Study questions on a two-helix binder for a phasin domain

Target, the phasin domain-containing protein from Amorphus (possibly one domain of it): MTLGFDDIQKMNQQNLDHAMKSLGTASEGFQAIATELADYSKKSFEDGTAALDQVMNAPSAEKAFEAQATYMKSAYEGMVAEMTKLGELYAGMARDMQKTAQAAVKMPGA
Starting design, an 89-residue minibinder: LRETIRQYLRSAREFQEAAEAVEEAEEAIARRQRRLEEEEDDDDDEEEVEELFEDLLQLPEKLSELPSNNMSLFSLRMELFQELYDEIQ

Predicted structure:
């Protein structure tokens, strides 16, 4: 097997194609995490603002305490769920990036 | 109470502005990705990939403002709850 100029050109093109696929995989994973964090942040803001309105406009101290307690429980549960989602998204991105990198290393002729 | 509400409204405005900036950055990235997928001329793809990479690197800075502002807003809500609690008692 003798390497010529055409063979070097083809190997260089294959390396560029794999670099682009790796960038695409990382971009998709990162964007999924960014979108989830942004969505959670917006929902957290909206829920907190609504809870504040409920507490400030409660017809009695008892209703104010109930609204505050309900919000705190929901906020805690939401934070735990978000950490779980982010962990799953990060693990998924890491697996996808590892598969892409392993495919590039195992390419014939590289 | 009144000062804490003022701080909350200011921080809420800052959060909304930061959220808009993140949405605009995400939309810009999505538009560039669509251009790369729809273009059949591969000669310019390297430049478009570099620009996409630069956009992706700037997103974390904009995105990081959302959690930071959320923590500030959460702290202010807790302070407001305590102040309201003390006044009701």

Phasins are best known as proteins that coat the storage granules of polyester-accumulating bacteria. The site on this one is helical, running from target Leu16 to Met56 and taking in Gln68, Tyr71, Met72 and Tyr90. It mixes greasy side chains (Leu23, Phe30, Leu37, Phe45, Leu52, Val55) with polar ones (Ser27, Gln31, Ser41, Lys42). The binder lays two helices against it. Every structure and outcome here is a computer prediction, and none has been tested by measurement. Each step changes the incumbent, the best design so far, which at first is the starting design.

Q: Step 1 makes one substitution, Ala19Val, in helix 1. The binder's Ala19 rests on target Lys42. Does a slightly larger side chain help there?

A: The modelled interface improves, and Val19 enters the incumbent. Val19 still lies against Lys42. Small contacts shift elsewhere, with some gained and some lost, so the likeliest reason is that valine offers more nonpolar surface than alanine to the carbon chain of the lysine.

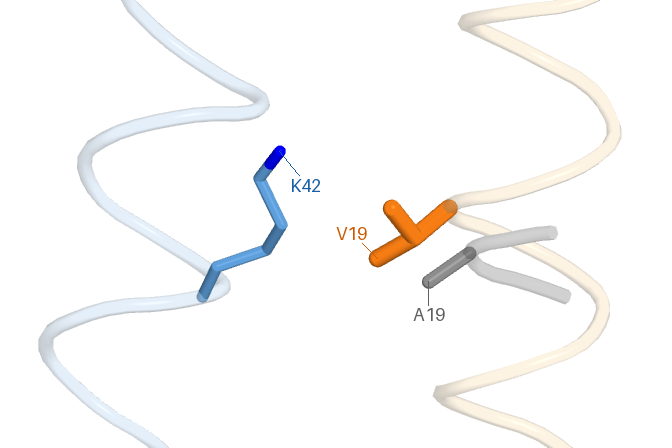
Close-up of Ala19Val with target Lys42; the old side chain is gray, the new one orange and the target blue. The close-ups each come from a single predicted structure, whose polar contacts are dashed; the text counts only contacts that most of the models share.

Q: Step 2 pairs Leu36Ile in helix 1 with Phe81Leu in helix 2. Leu36 only grazes target Met20, while Phe81 lies against Ala51, Leu52, Val55, Gln68 and Tyr71. Can a smaller, non-aromatic residue stand in for the phenylalanine?

A: The pair is far inferior by the score, and the incumbent stays. The model no longer settles on a reliable binding arrangement, so no new contacts can be read. Losing the bulk of Phe81 may be the larger harm, since it had many more contacts, but the step does not separate the two.

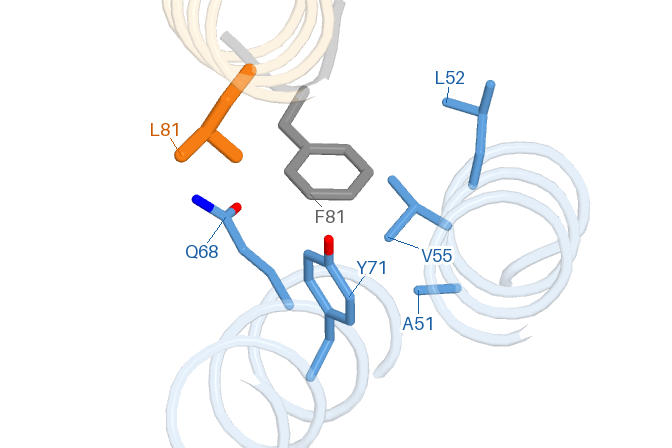
Close-up of Phe81Leu, laid onto the earlier design's pose, with target Ala51, Leu52, Val55, Gln68 and Tyr71.

Q: Step 3 combines Phe15Leu in helix 1 with Leu56Ala and Leu66Gln in helix 2. Phe15 covers target Ser41 and Phe45, Leu56 touches Ser27 and Phe30, and Leu66 meets Leu37. What happens when all three change?

A: This is computed to be strongly unfavorable, and the incumbent stays. Again the predicted placement becomes unreliable. All three substitutions remove nonpolar surface from greasy contacts, a probable cause, though the blame cannot be divided among them.

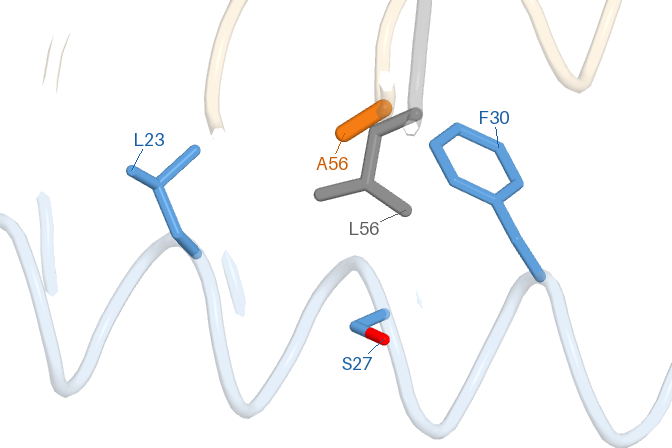
Close-up of Leu56Ala with target Leu23, Ser27 and Phe30.

Q: Step 4 changes three residues of helix 1: Tyr8Asn, Phe15Val and Glu23Gln. Tyr8 sits on target Leu52, Phe15 on Ser41 and Phe45, and Glu23 forms a salt bridge with Lys42. Is this helix tolerant?

A: The modelled interface deteriorates severely, so nothing is carried forward. No dependable pose remains to show new contacts. The trio gives up two aromatic rings and the negative charge that paired with Lys42; any of these losses could contribute.

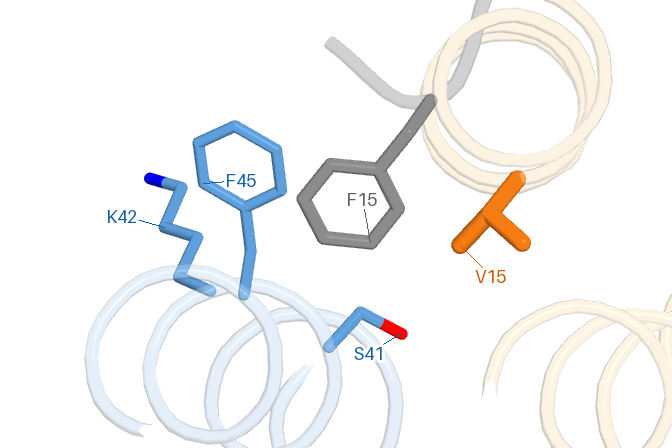
Close-up of Phe15Val with target Ser41, Lys42 and Phe45.

Q: Step 5 joins Ile29Val in helix 1 with Leu63Met in helix 2. Ile29 leans on target Gln31, and Leu63 fits against Ala34 and Leu37. Do these like-for-like swaps matter?

A: Together they are superior by the score, and both join the incumbent. Val29 keeps its contact with Gln31, while Met63 touches Ile33 and Ala34 instead of Ala34 and Leu37. Nearby, the binder's Leu56 gains Ala26 and Leu59 gains Ala34, while Pro67 loses Leu37. Both positions stay nonpolar, which may be why the change is tolerated, but which one brings the gain is unknown.

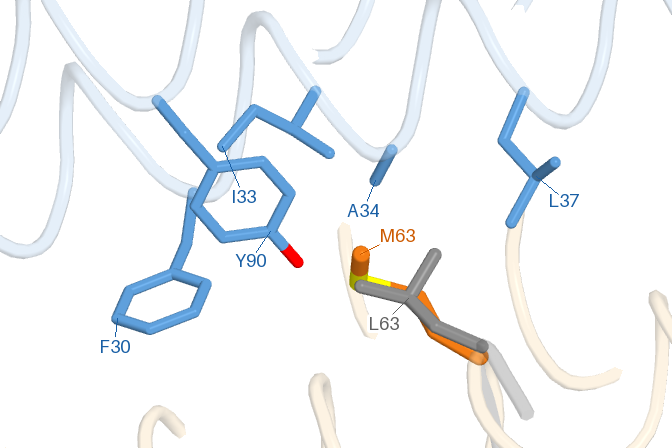
Close-up of Leu63Met with target Phe30, Ile33, Ala34, Leu37 and Tyr90.

Q: Step 6 trims helix 1 with Val29Ala and makes Glu87Leu near the end of helix 2. Val29 rests on target Gln31; Glu87 has no steady contact with the target. Is less bulk at position 29 acceptable?

A: The pair is computed to be unfavorable, and the incumbent stays. Ala29 still reaches Gln31, and Leu87 still touches nothing steadily. Alanine's smaller surface is a plausible reason, but Glu87Leu cannot be ruled out. The binder's Asn70 also moves its hydrogen bond from target Ser41 to Ser44.

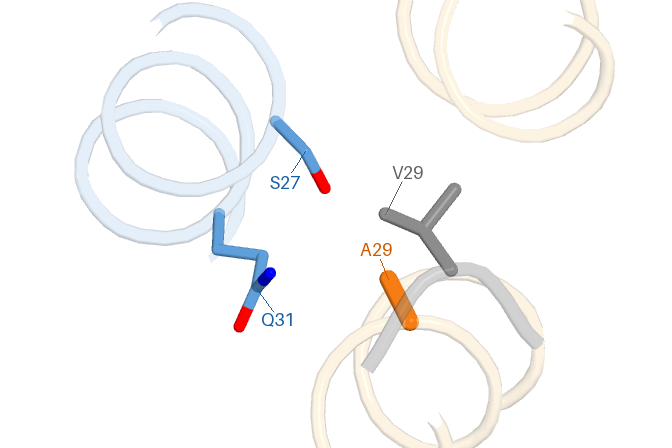
Close-up of Val29Ala with target Ser27 and Gln31.

Q: Step 7 puts Ala12Gln in helix 1 and Phe74Met in helix 2. Ala12 is a small residue against target Phe45, and Phe74 stacks up against Tyr71. Will longer, flexible side chains serve?

A: By the score the result is far inferior, and the incumbent stays. Gln12 still meets Phe45, but Met74 makes only faint contact with Ser44, Tyr71 and Ala75. The loss of an aromatic ring beside Tyr71 probably hurts, while a polar glutamine against Phe45 may add to it.

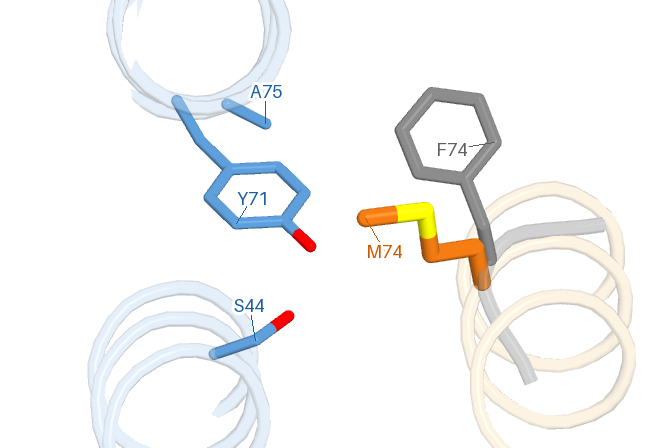
Close-up of Phe74Met with target Ser44, Tyr71 and Ala75.

Q: Step 8 is a single substitution, Glu26Ile, in helix 1. Glu26 touches target Gln31, Ala34 and Thr35 and hydrogen-bonds to Thr35. Is that hydrogen bond worth more than a greasy side chain?

A: Neither choice wins: the score is essentially unchanged, and the incumbent keeps Glu26. Ile26 still covers Ala34 and Thr35 but loses the hydrogen bond and the contact with Gln31. Its added nonpolar character perhaps offsets those losses.

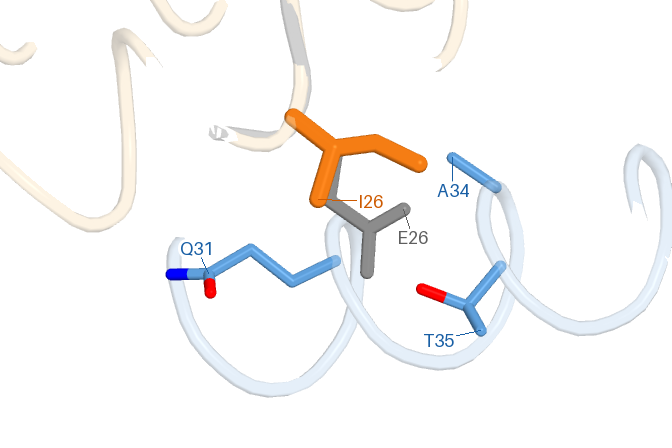
Close-up of Glu26Ile with target Gln31, Ala34 and Thr35.

Q: Step 9 pairs Gln16Ala in helix 1 with Arg77Val in helix 2. Gln16 brushes target Phe45, while Arg77 lies along Gly48 and Tyr71 and hydrogen-bonds to Tyr71. Can the interface do without this arginine's reach and polarity?

A: The modelled interface deteriorates badly, and the incumbent stays. Its pose is no longer dependable. Valine cannot supply the arginine's hydrogen bond, a likely factor given how little Gln16 was touching, though the two were not tried apart.

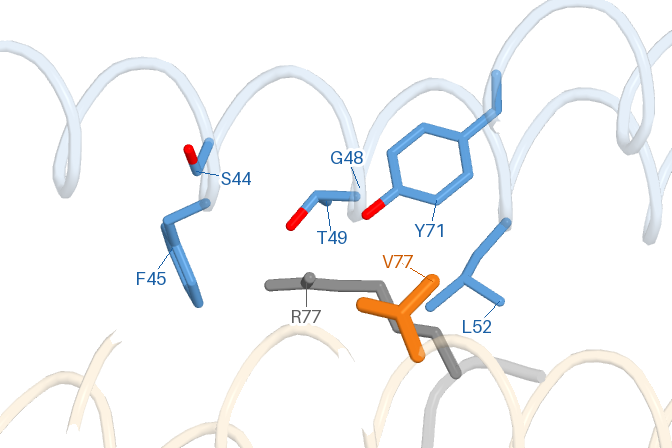
Close-up of Arg77Val with target Ser44, Phe45, Gly48, Thr49, Leu52 and Tyr71.

Q: Step 10 makes Pro60Gln and Asn70Asp, both in helix 2. Pro60 rests on target Phe30, and Asn70 hydrogen-bonds to Ser41. Does the pair pay off?

A: It is computed to be favorable, and both residues enter the incumbent. Gln60 has no steady target contact, whereas Asp70 keeps the hydrogen bond to Ser41 and also lies against it. The closer fit at Ser41 may help, but the lost Phe30 contact points the other way, so the contacts explain the gain only in part.

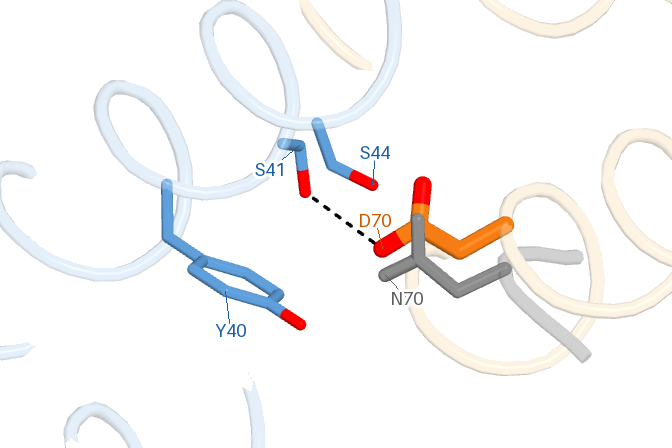
Close-up of Asn70Asp with target Tyr40, Ser41 and Ser44.

Q: Step 11 tests Phe81Asn alone. In helix 2, Phe81 covers target Leu52, Val55, Gln68 and Tyr71. Can a small polar residue hold this spot?

A: The substitution is inferior by the score, and Phe81 stays in the incumbent. Asn81 still touches Val55 and Gln68 but loses Leu52 and Tyr71. With no other change to blame, the loss can be put down to this position, probably because asparagine is smaller and more polar than phenylalanine.

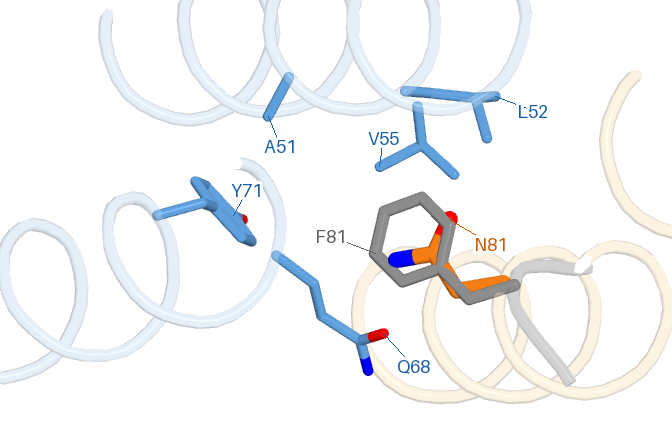
Close-up of Phe81Asn with target Ala51, Leu52, Val55, Gln68 and Tyr71.

Q: Step 12 repeats Phe81Asn and adds Glu46Phe, also in helix 2. Glu46 lies against target Leu16, and Phe81 has the contacts just described. Does a new aromatic at 46 make up for the one removed at 81?

A: The modelled interface deteriorates greatly, more than with Phe81Asn alone, and the incumbent stays. Phe46 still meets Leu16, Asn81 again keeps only Val55 and Gln68, and the binder's Tyr8 loses Leu52. Glu46Phe seems to add harm in this setting, though its own contact does not show why.

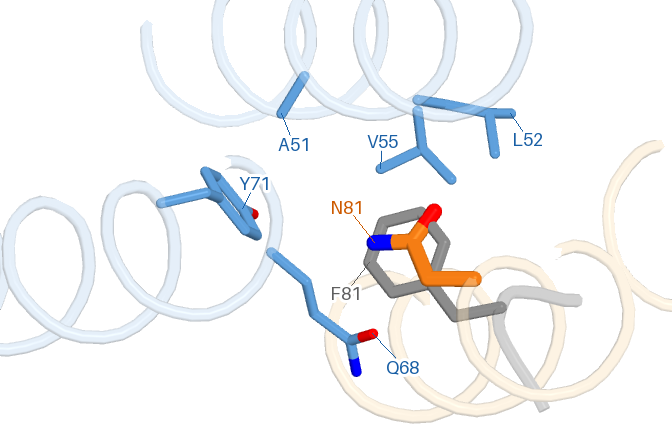
Close-up of Phe81Asn, from the step that also carries Glu46Phe, with target Ala51, Leu52, Val55, Gln68 and Tyr71.

Q: Step 13 makes two conservative changes in helix 2, Glu46Asp and Leu56Ile. Glu46 touches target Leu16; Leu56 fits among Leu23, Ser27 and Phe30. Does shape alone shift the balance?

A: There is no meaningful change by the score, and the incumbent stays. Asp46 has only a weak hold on Leu16, while Ile56 keeps all three of its partners. Isoleucine matches leucine in size and greasiness, which fits the even result.

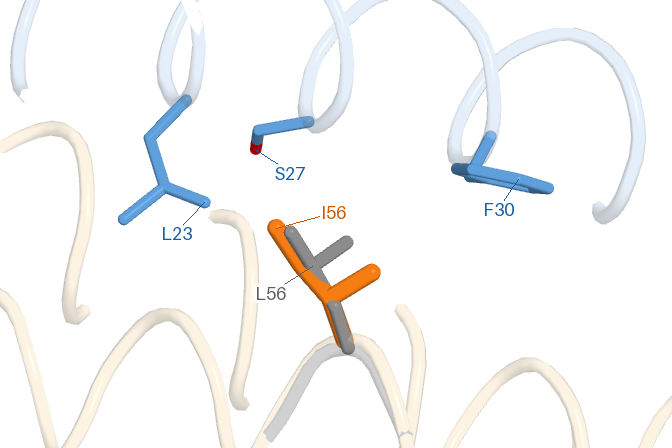
Close-up of Leu56Ile with target Leu23, Ser27 and Phe30.

Q: Step 14 combines Glu23Trp in helix 1 with Met78Ile in helix 2. Glu23 holds its salt bridge with target Lys42, and Met78 touches Tyr71 and Met72. Can a large aromatic replace the charge?

A: The pair is computed to be highly unfavorable, and the incumbent stays. Trp23 lies on Thr35 and Ala38 but has no salt bridge, and Ile78 keeps Met72 while losing Tyr71. An uncharged tryptophan cannot pair with Lys42, a probable part of the cost, with the shorter Ile78 perhaps adding to it.

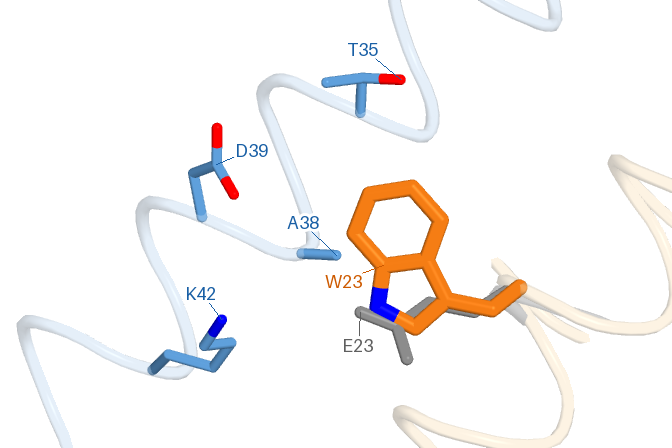
Close-up of Glu23Trp with target Thr35, Ala38, Asp39 and Lys42.

Q: Step 15 makes Asp70Tyr and Phe81Ile in helix 2. Asp70 contacts and hydrogen-bonds to target Ser41; Phe81 covers Leu52, Val55, Gln68 and Tyr71. What do a bulkier residue at 70 and a slimmer one at 81 do?

A: The modelled interface deteriorates, so the incumbent stays. Tyr70 hydrogen-bonds to Tyr40 and Ser44 but abandons Ser41. Ile81 keeps Val55 and Gln68 and loses Leu52 and Tyr71, as asparagine did. The smaller side chain at 81 is a likely cause; the share due to Tyr70 is unclear.

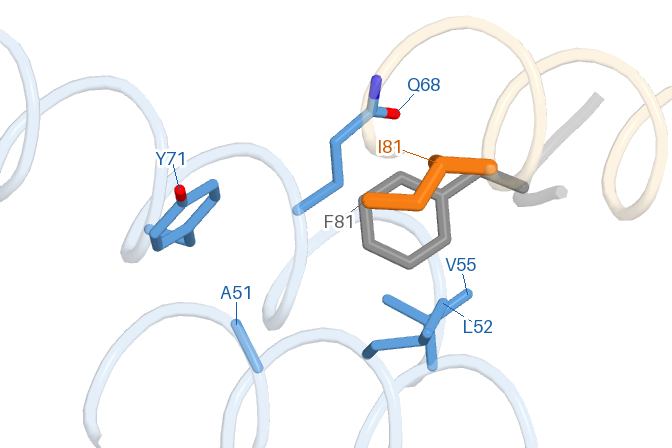
Close-up of Phe81Ile with target Ala51, Leu52, Val55, Gln68 and Tyr71.

Q: Step 16 tries Leu9Phe alone, in helix 1. Leu9 has no steady contact with the target. Does extra bulk find something to touch?

A: The score hardly moves, and the incumbent stays. Phe9 makes no steady target contact either, which fits the flat result. The binder's Phe74 does pick up Met72 and Met79, without a clear benefit.

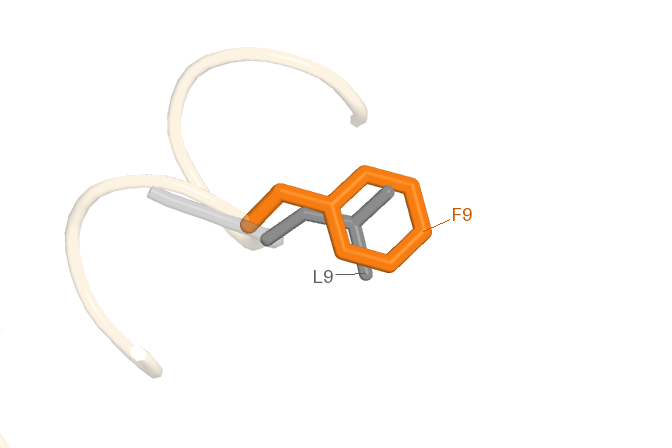
Close-up of Leu9Phe, with no target residue near enough to be drawn.

Q: Step 17 places valine at two aromatic positions of helix 2, Phe81Val and Tyr85Val. Phe81 covers target Leu52, Val55, Gln68 and Tyr71. Tyr85 touches Ala64 and Phe65 and hydrogen-bonds to Gln68 and to the backbone of Ala64. Is valine enough?

A: The pair is inferior by the score, and the incumbent stays. Val81 is left with Val55 and Gln68, and Val85 with a slight touch on Phe65. Valine is smaller than either aromatic and cannot replace tyrosine's side-chain hydrogen bonds, which probably accounts for the decline.

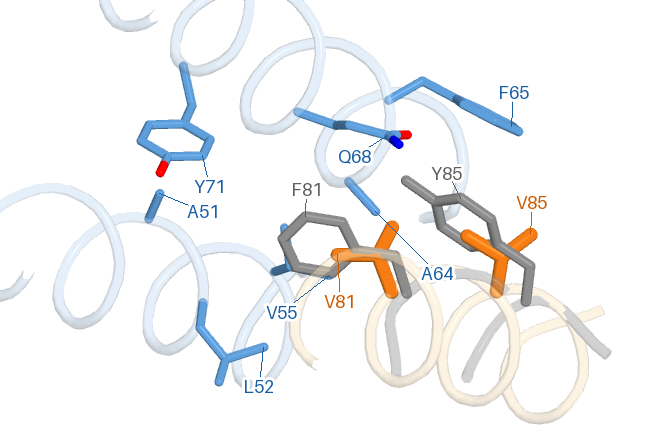
Close-up of Phe81Val and Tyr85Val with target Ala51, Leu52, Val55, Ala64, Phe65, Gln68 and Tyr71.

Q: Step 18 makes Arg77His and Leu80Tyr in helix 2. Arg77 lies on target Gly48 and hydrogen-bonds to Tyr71; Leu80 sits on Leu52. Can two ring-bearing residues take over?

A: The modelled interface deteriorates drastically, and the incumbent stays. No trustworthy arrangement survives from which to read contacts. Histidine is shorter than arginine and tyrosine is bulkier than leucine, so either could disturb the fit; the step does not tell them apart.

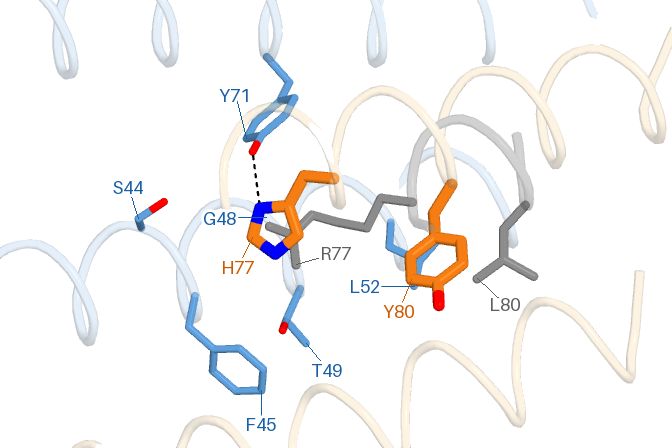
Close-up of Arg77His and Leu80Tyr with target Ser44, Phe45, Gly48, Thr49, Leu52 and Tyr71.

Q: Step 19 changes three residues of helix 2: Asp70His, Leu80Val and Ile88Val. Asp70 contacts and hydrogen-bonds to target Ser41, Leu80 sits on Leu52, and Ile88 has no steady contact. How does the trio fare?

A: The trio is superior by the score, and all three join the incumbent. His70 keeps its hydrogen bond to Ser41 and also reaches Tyr40; Val80 still meets Leu52; Val88 remains without steady contact. The added contact at Tyr40 may contribute, but the gain belongs to the trio as a whole.

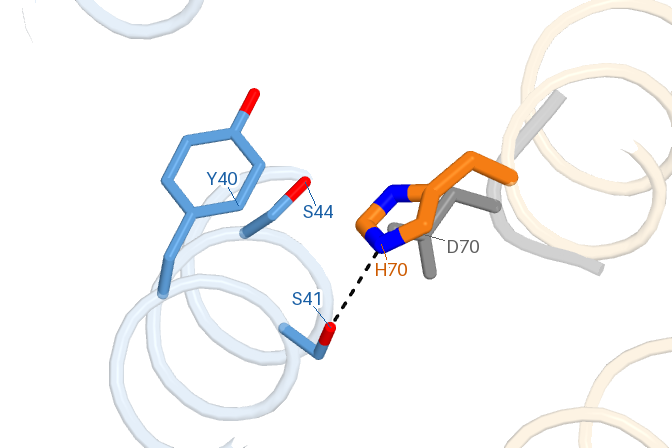
Close-up of Asp70His with target Tyr40, Ser41 and Ser44.

The design from step 19 is the best overall, and its modelled interface is far superior to that of the starting design. It carries Val19, Val29, Gln60, Met63, His70, Val80 and Val88.

Final design: LRETIRQYLRSAREFQEAVEAVEEAEEAVARRQRRLEEEEDDDDDEEEVEELFEDLLQLQEKMSELPSNHMSLFSLRMEVFQELYDEVQ

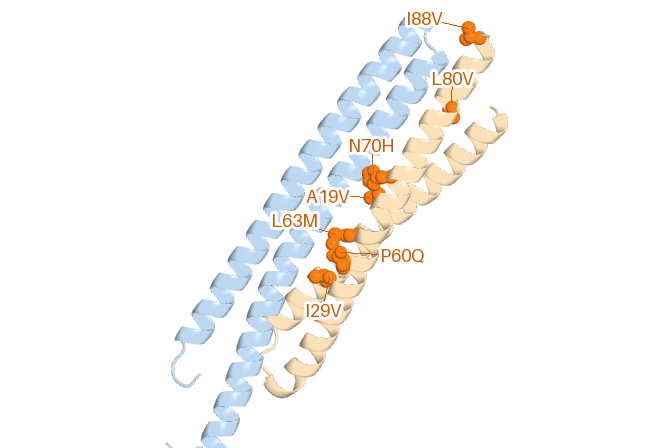
The whole final complex, with the target pale blue, the binder pale orange and the side chains that differ from the start as orange spheres.

What does this target want from a binder? The predictions favor a large aromatic at position 81, set against target Leu52, Val55 and Gln68. Asparagine fails there alone, and leucine, isoleucine and valine all sit in steps that lose. Phe15 against Ser41 and Phe45, and Phe74 against Tyr71 and Met72, also look worth keeping, though their replacements were tried only alongside other changes.

Polar partners matter in places. The predictions favor a negative charge at 23 facing Lys42 and an arginine at 77 beside Gly48 and Tyr71, again with the doubt that comes from combined substitutions. At 70, a side chain that keeps the hydrogen bond to Ser41 is favored: aspartate and histidine appear in winning steps, and tyrosine, which loses that bond, in a losing one. The hydrogen bond from Glu26 to Thr35 seems replaceable by nonpolar contact.

Elsewhere, medium-sized nonpolar side chains suit the site: valine at 19, where the gain is isolated, valine at 29, leucine or isoleucine at 56, methionine at 63 and valine at 80. The predictions advise against shrinking the greasy contacts, removing the charge opposite Lys42, or expecting gains from bulk that touches nothing, as at position 9. One point is left untested: the binder's Glu37 lies close to target Glu28, and like charges repel.